# Mutating a nanobody against a YmaF family protein

The starting design is a nanobody that lies across several strands and neighbouring loops of a YmaF family protein from Eubacteriales. Every structure and binding outcome here is computed, and none comes from an experiment.

Target sequence: MVNHYHFYKFNSLTGEKHSHRLTGYTEYMFGIGLFHFHVYFGTTSFNGHYHIYSGITGLPIKTAHGHKHKIAGRLNMANSHCHYYENYTHENIECTGGKILKRVLS

Starting nanobody: EVQLLESGGGEVQPGGSLRLSCAASGFTVSGVFMSWYRQAPGKQREWVSTISNSGRTRYAESVKGRFTISRDNAKNTLYLQMSSLRAEDTAVYYCAKLDIDLSRGELSPGSWGQGTLVTVKP

The two are predicted to dock like this:
Amino acid sequence: MVNHYHFYKFNSLTGEKHSHRLTGYTEYMFGIGLFHFHVYFGTTSFNGHYHIYSGITGLPIKTAHGHKHKIAGRLNMANSHCHYYENYTHENIECTGGKILKRVLS
Amino acid sequence: EVQLLESGGGEVQPGGSLRLSCAASGFTVSGVFMSWYRQAPGKQREWVSTISNSGRTRYAESVKGRFTISRDNAKNTLYLQMSSLRAEDTAVYYCAKLDIDLSRGELSPGSWGQGTLVTVKP
Repeated sequence: MVNHYHFYKFNSLTGEKHSHRLTGYTEYMFGIGLFHFHVYFGTTSFNGHYHIYSGITGLPIKTAHGHKHKIAGRLNMANSHCHYYENYTHENIECTGGKILKRVLS
Repeated sequence: EVQLLESGGGEVQPGGSLRLSCAASGFTVSGVFMSWYRQAPGKQREWVSTISNSGRTRYAESVKGRFTISRDNAKNTLYLQMSSLRAEDTAVYYCAKLDIDLSRGELSPGSWGQGTLVTVKP
């Protein structure tokens, strides 16, 4: 399996009548083959405040054109509350060919 | 044995610059995630910046565009270049080695330095 990373873009689960958007790229793979995962970290969109987040993905889930990973966790406490998130990355982005990268991200 | 030693703190005028250093031993800085945190008097320690093992960086909104995290792998040293300093940047600055906790699915500080004081005069 070629080294790769994933794009993600999704909203946290709604709490207190609002959510935050998590958008970014995972780090490169840790592990080998079907037993790999990715680390992710960043800050959410600003909605009167923002949260920092970090975590590791689940194992690969096969798709028609590659694989994706589950992303689930809790946003760090900010402004006396926290949010949970649960979603999936987009399919893997390999370091070969820039035009493939544009298609996957769009 | 993991050790982290911060240096480079001091007094500076508003708008000034400082570079903080964090000398590491017991591990290789390029193989892990490293972060800077800070703690102002009477406040909780807050995240400032992170550099991944691949060299990708993230910043707290309050320092974005003014602070730069970097590392020198040959010296096994993490840096924080601070510019356009403001009074609210006054704090003790800590470097941290982040650990991957597979059982909890977390990336979090596992080792801390002793801190270096940065004072921006009013």

Numbering runs sequentially along each chain, not by an antibody scheme. The binder's CDR2 hydrogen-bonds to target T26 and E27, while binder F33, T50 and R58 gather around target F41. CDR3 covers the hydrophobic target residues F30, F37, V39 and I56, and framework W47 rests against target T43 and I52. Each mutant is made from, and compared with, the parent sequence, meaning the best design so far.

## 1. I100→R

Binder I100, in CDR3, sits against target F30, F37, V39 and I56. Once I100→R is in the sequence, affinity is predicted to be lower. The mutant cannot be placed reliably on the target, plausibly because a charged group suits this greasy patch poorly. The parent keeps isoleucine.

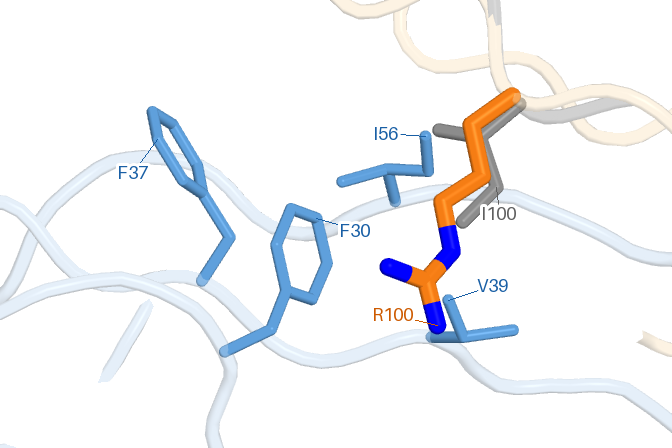
I100→R beside target F30, F37, V39 and I56, with the old side chain gray, the new one orange and target residues blue. Here and below, any dashes link polar atoms that lie close in one sampled model; only those that persist from model to model count as bonds in the text.

## 2. E106→I

Let's talk about E106→I, which replaces a CDR3 glutamate that only grazes target I56. It doesn't appreciably change predicted binding, so the parent stands. The isoleucine finds no consistent partner, suggesting that this side chain contributes little to the interface.

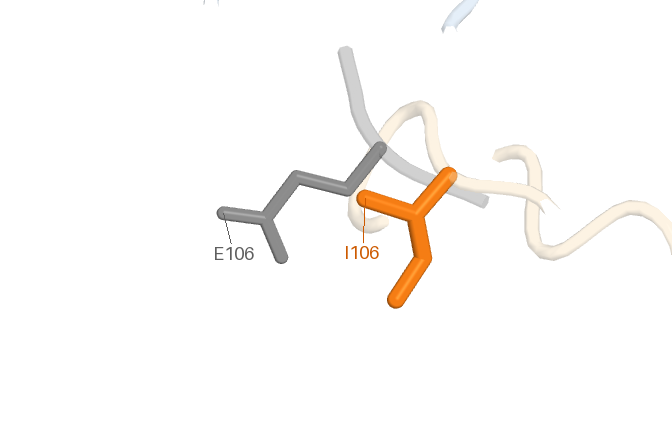
E106→I, with no target residue near enough to draw.

## 3. N53→D

Binder N53, in CDR2, brushes target E27 and F30. Computed against the parent, N53→D is about flat for binding and is not kept. The aspartate forms a salt bridge with target R103, and binder I100 and L102 reach target L105. However, the new negative charge lies near target E27, and repulsion may cancel those gains.

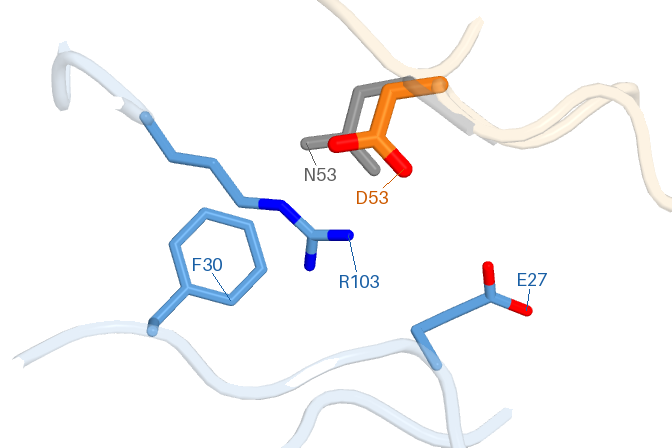
N53→D with target E27, F30 and R103.

## 4. I100→F

Here an aromatic ring replaces the isoleucine touching target F30, F37, V39 and I56. Applied to the parent, I100→F disfavors predicted binding and is dropped. No dependable binding geometry emerges, so contacts cannot explain the loss, but hydrophobicity alone seems insufficient.

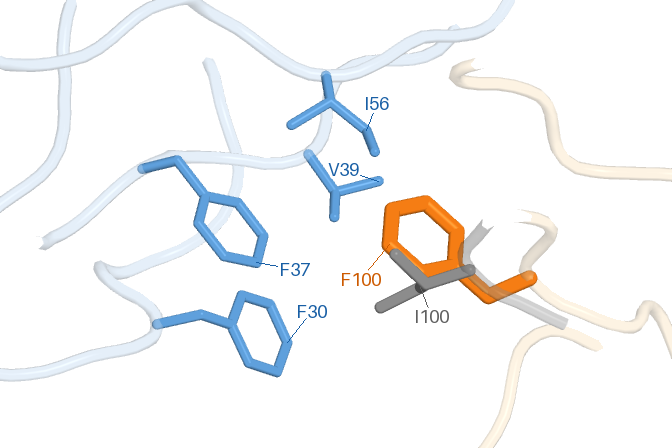
I100→F with target F30, F37, V39 and I56.

## 5. L107→N

Binder L107, in CDR3, leans on target V39 and S54, and its backbone hydrogen-bonds to that serine. The modeled complex suggests that L107→N leaves binding about the same, so leucine stays. Asparagine preserves the backbone bond and the V39 contact, while binder L102 picks up target I56. The backbone may matter more here than leucine's greasy surface.

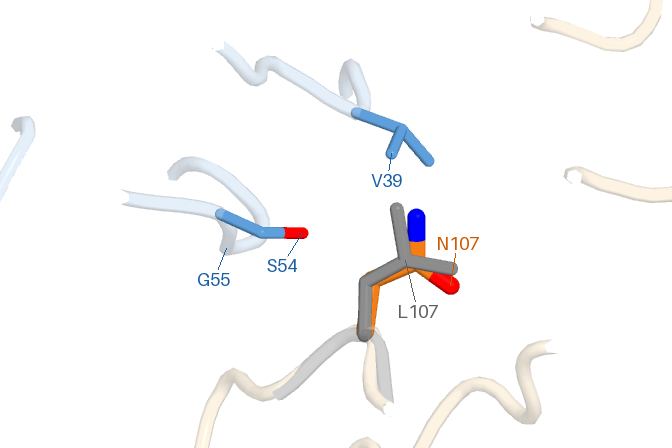
L107→N with target V39, S54 and G55.

## 6. I100→Y

Tyrosine brings a ring and a hydroxyl to where binder I100 meets target F30, F37, V39 and I56. With I100→Y in place, affinity is expected to fall, and the parent is retained. The mutant's placement is uncertain; a poorer shape match is one possible cause of the loss.

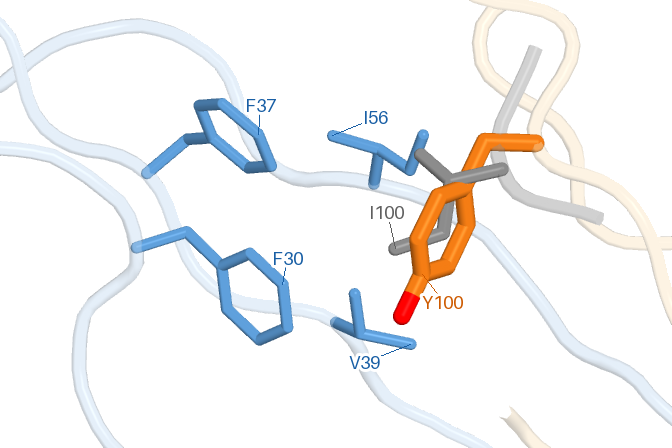
I100→Y with target F30, F37, V39 and I56.

## 7. S52→R

Let's turn to S52→R, at a CDR2 serine that hydrogen-bonds to target E27 and touches target F41. It hurts predicted binding badly and is discarded. The model settles on no trustworthy arrangement. Arginine could in principle pair with the glutamate, but it is probably too long for the space serine occupies.

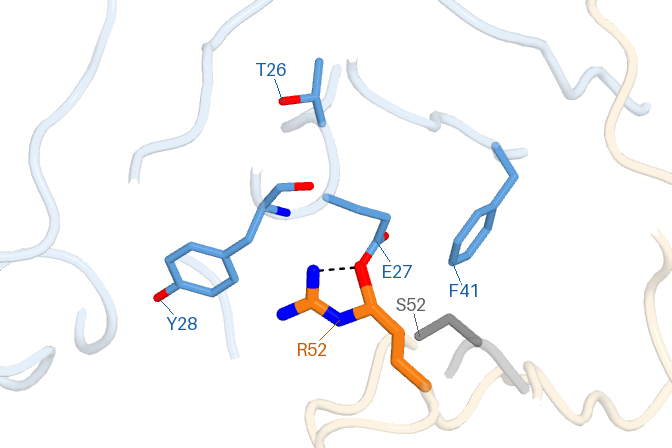
S52→R with target T26, E27, Y28 and F41.

## 8. S52→T

This mutation adds a methyl group to the same serine, between target E27 and F41. The computed outcome of S52→T is essentially flat, and the parent is unchanged. Threonine loses the F41 contact but still hydrogen-bonds to E27, so a small side chain with a hydroxyl appears sufficient.

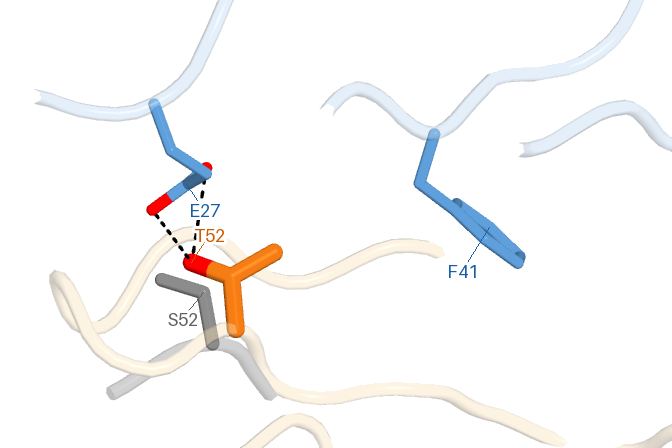
S52→T with target E27 and F41.

## 9. I100→V

Valine trims one carbon from the isoleucine lying against target F30, F37, V39 and I56. In the parent sequence, I100→V is predicted to disfavor binding, so it is left out. There is no reliable complex to inspect, though the shorter side chain may reach the patch less well.

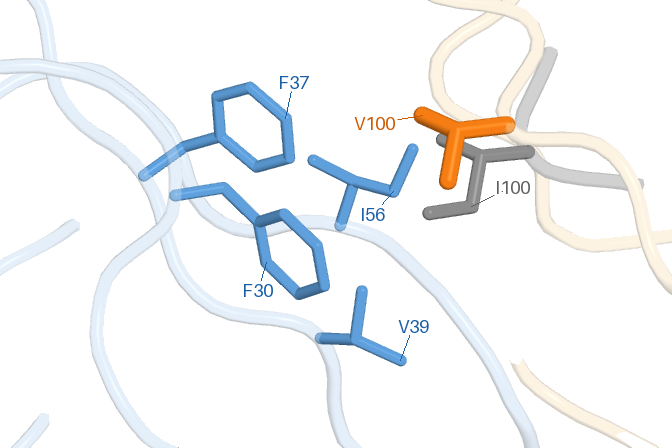
I100→V with target F30, F37, V39 and I56.

## 10. L107→E

Binder L107 contacts target V39 and bonds through its backbone to target S54. Modeling suggests that L107→E greatly loosens binding, and leucine remains. The mutant has no well-defined position on the target. Since neutral, polar asparagine is tolerated, the likely problem is partly burying a negative charge against the target's strands.

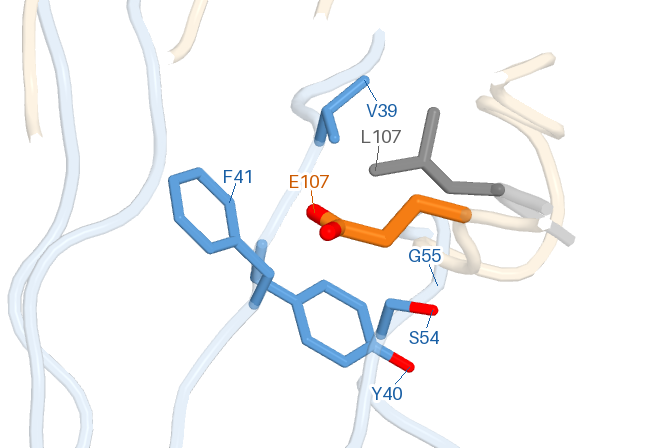
L107→E laid onto the parent's pose, with target V39, Y40, F41, S54 and G55.

## 11. S52→H

Histidine replaces the serine that bonds to target E27 alongside target F41. Once S52→H is introduced, predicted affinity is far lower, so the parent stands. No convincing bound arrangement appears. As with arginine, crowding is the likely cause, even though both residues can donate hydrogen bonds.

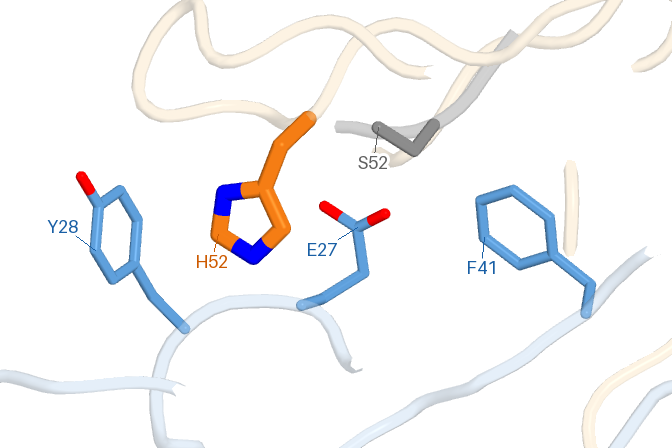
S52→H with target E27, Y28 and F41.

## 12. N53→M

Let's look at N53→M, at the asparagine that only skims target E27 and F30. It helps predicted binding greatly, and this mutant becomes the parent sequence.

Methionine lies against both residues, and its backbone hydrogen-bonds to E27. Binder S54 also gains a backbone bond to E27, binder R56 meets target Y25, and binder E61 meets target F46. A flexible, nonpolar side chain probably suits the F30 ring and the carbon stem of E27 better than asparagine or aspartate does, and may help seat the whole of CDR2.

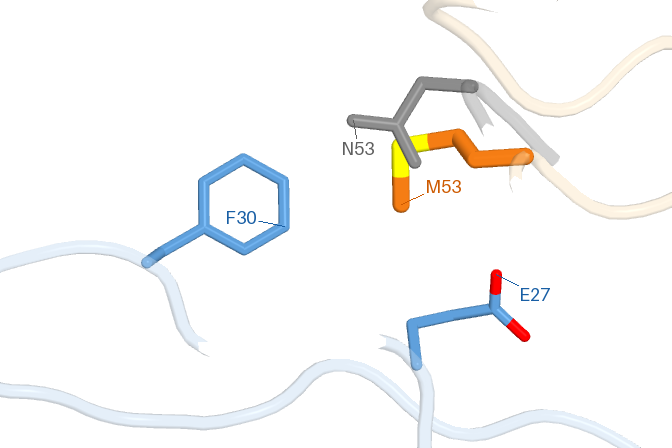
N53→M with target E27 and F30.

## 13. R58→W

In the new parent, CDR2 residue R58 hydrogen-bonds to the backbone of target T23 and rests on target F41 and G42. Computed against that parent, R58→W is positive for binding and is carried forward with M53.

Tryptophan spans target F41, G42 and T43. The T23 bond goes, as do binder E61's contact with target F46 and its backbone bond to target Y50. Glycine leaves a strand's surface open, and covering that spot with a broad, flat ring plausibly outweighs these losses.

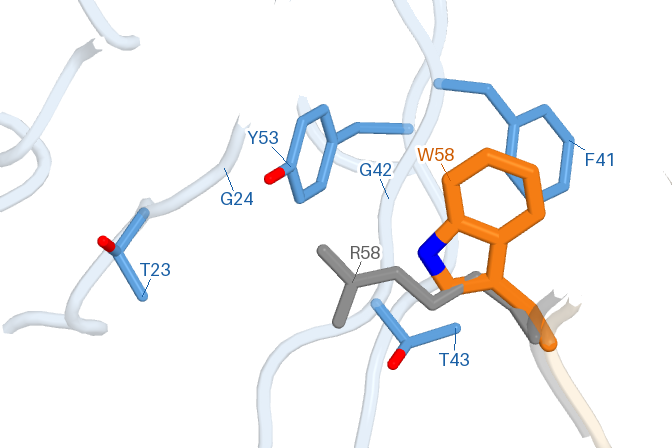
R58→W with target T23, G24, F41, G42, T43 and Y53.

## 14. G105→S

Binder G105, in CDR3, shares a backbone-to-backbone hydrogen bond with target I56. Applied to the parent, G105→S is roughly neutral for predicted binding and is not adopted. Serine loses the bond and makes only glancing contact with target G55 and I56, which suggests that the bond is dispensable.

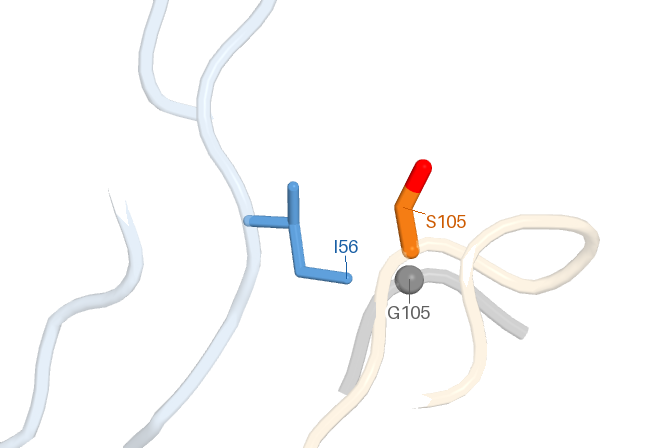
G105→S with target I56.

## 15. L107→A

Alanine removes most of the leucine side chain touching target V39 and S54. The modeled complex suggests that L107→A hardly changes binding, so the parent stays.

Alanine keeps the backbone bond to target S54 and touches target G55. Binder F33, M53 and L98 gain contacts with target Y40, V39 and S54, respectively. Meanwhile, binder W47 and I100 lose target Y50 and V39, and binder G105 loses its bond to target I56. The interface seems to resettle at little net cost.

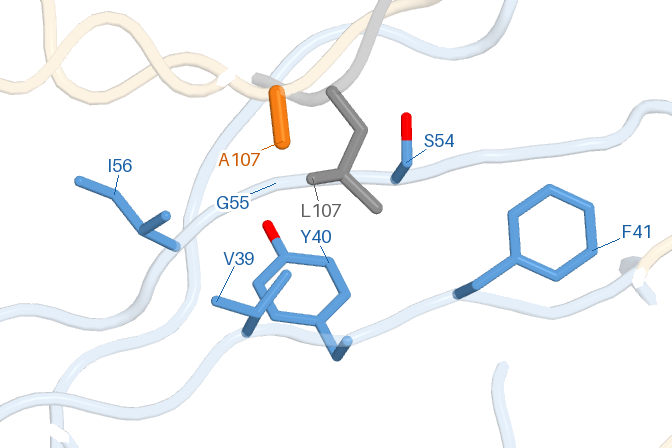
L107→A with target V39, Y40, F41, S54, G55 and I56.

## 16. T50→Y

Binder T50, in CDR2, sits against target F41. Once T50→Y is in the sequence, affinity is expected to be much lower, and threonine is retained.

Tyrosine still touches F41. Binder S54 gains target Y28, and binder E61 regains its bond to target Y50, while binder W47 loses contact with that residue. These changes don't explain so large a drop, although a big ring might strain the packing around F41.

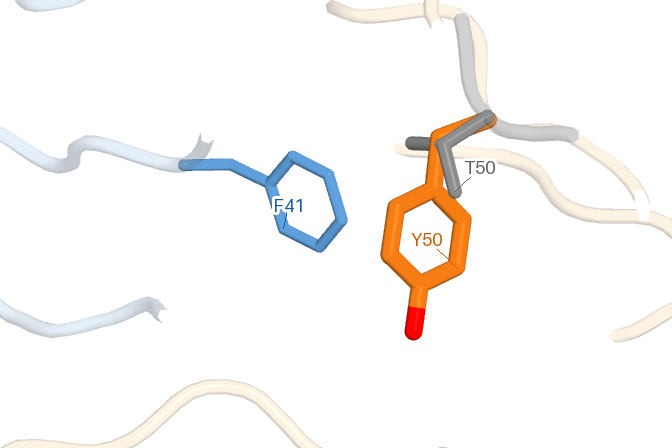
T50→Y with target F41.

## 17. D101→M

Let's consider D101→M, at a CDR3 aspartate with no lasting target contact. It makes no real difference to predicted binding and is not kept. Methionine finds no partner either, so its added hydrophobic surface presumably goes unused.

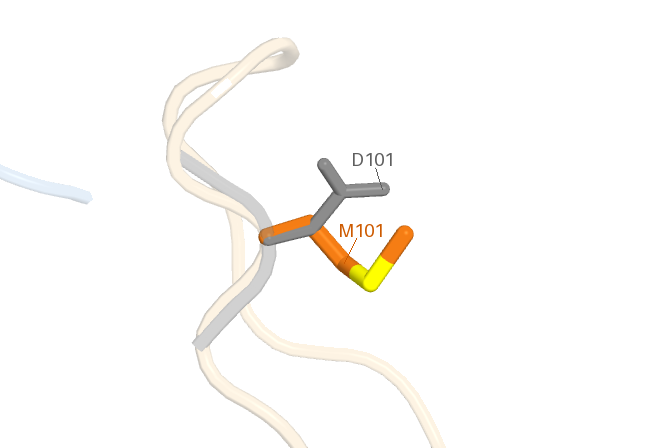
D101→M, with no target residue near enough to draw.

## 18. I100→W

In the current parent, binder I100 touches target F30, V39 and I56. Applied here, I100→W is about binding-neutral in the prediction, so isoleucine stays.

Tryptophan contacts target V39, G55 and I56. Binder S54 gains target Y28, while binder G105 loses its bond to I56 and binder L107 loses V39. Bulk alone therefore seems unlikely to explain the phenylalanine and tyrosine results. Tryptophan may find a different fit, or M53 and W58 may make this parent more forgiving.

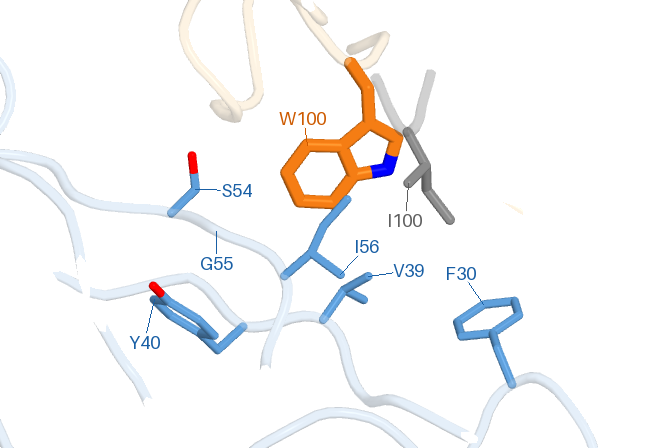
I100→W with target F30, V39, Y40, S54, G55 and I56.

## The resulting design and what the target wants

The best design overall is N53→M + R58→W. It is predicted to bind far better than the start, with moderate confidence in the modeled interface.

Final sequence: EVQLLESGGGEVQPGGSLRLSCAASGFTVSGVFMSWYRQAPGKQREWVSTISMSGRTWYAESVKGRFTISRDNAKNTLYLQMSSLRAEDTAVYYCAKLDIDLSRGELSPGSWGQGTLVTVKP

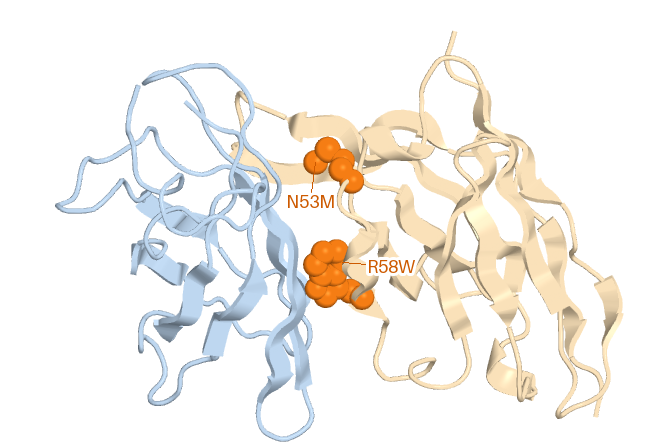
The whole final complex, with the target pale blue, the binder pale orange and the side chains that differ from the start as orange spheres.

The predictions favor nonpolar coverage of the target's strands and adjoining loop, together with polar contacts around target E27. On the binder, that means methionine at 53 against target E27 and F30, and tryptophan at 58 across target F41 to T43, supported by binder F33, W47 and a compact T50. Binder S52 and S54 supply hydrogen bonds to E27, and binder R56 adds a salt bridge.

Binder position 52 does best with a small hydroxyl-bearing residue, either serine or threonine. At 100, isoleucine is the safest choice for the patch of target F30, V39 and I56, with tryptophan comparable in the improved parent. Position 107 accepts leucine, asparagine or alanine, all uncharged and all keeping the backbone bond to target S54.

The predictions argue against arginine or histidine at binder position 52, tyrosine at 50 and glutamate at 107, and less strongly against arginine, phenylalanine, tyrosine or valine at 100. They favor extra hydrophobic surface only where it fits against the target, and show no gain from adding it at 101 or 106.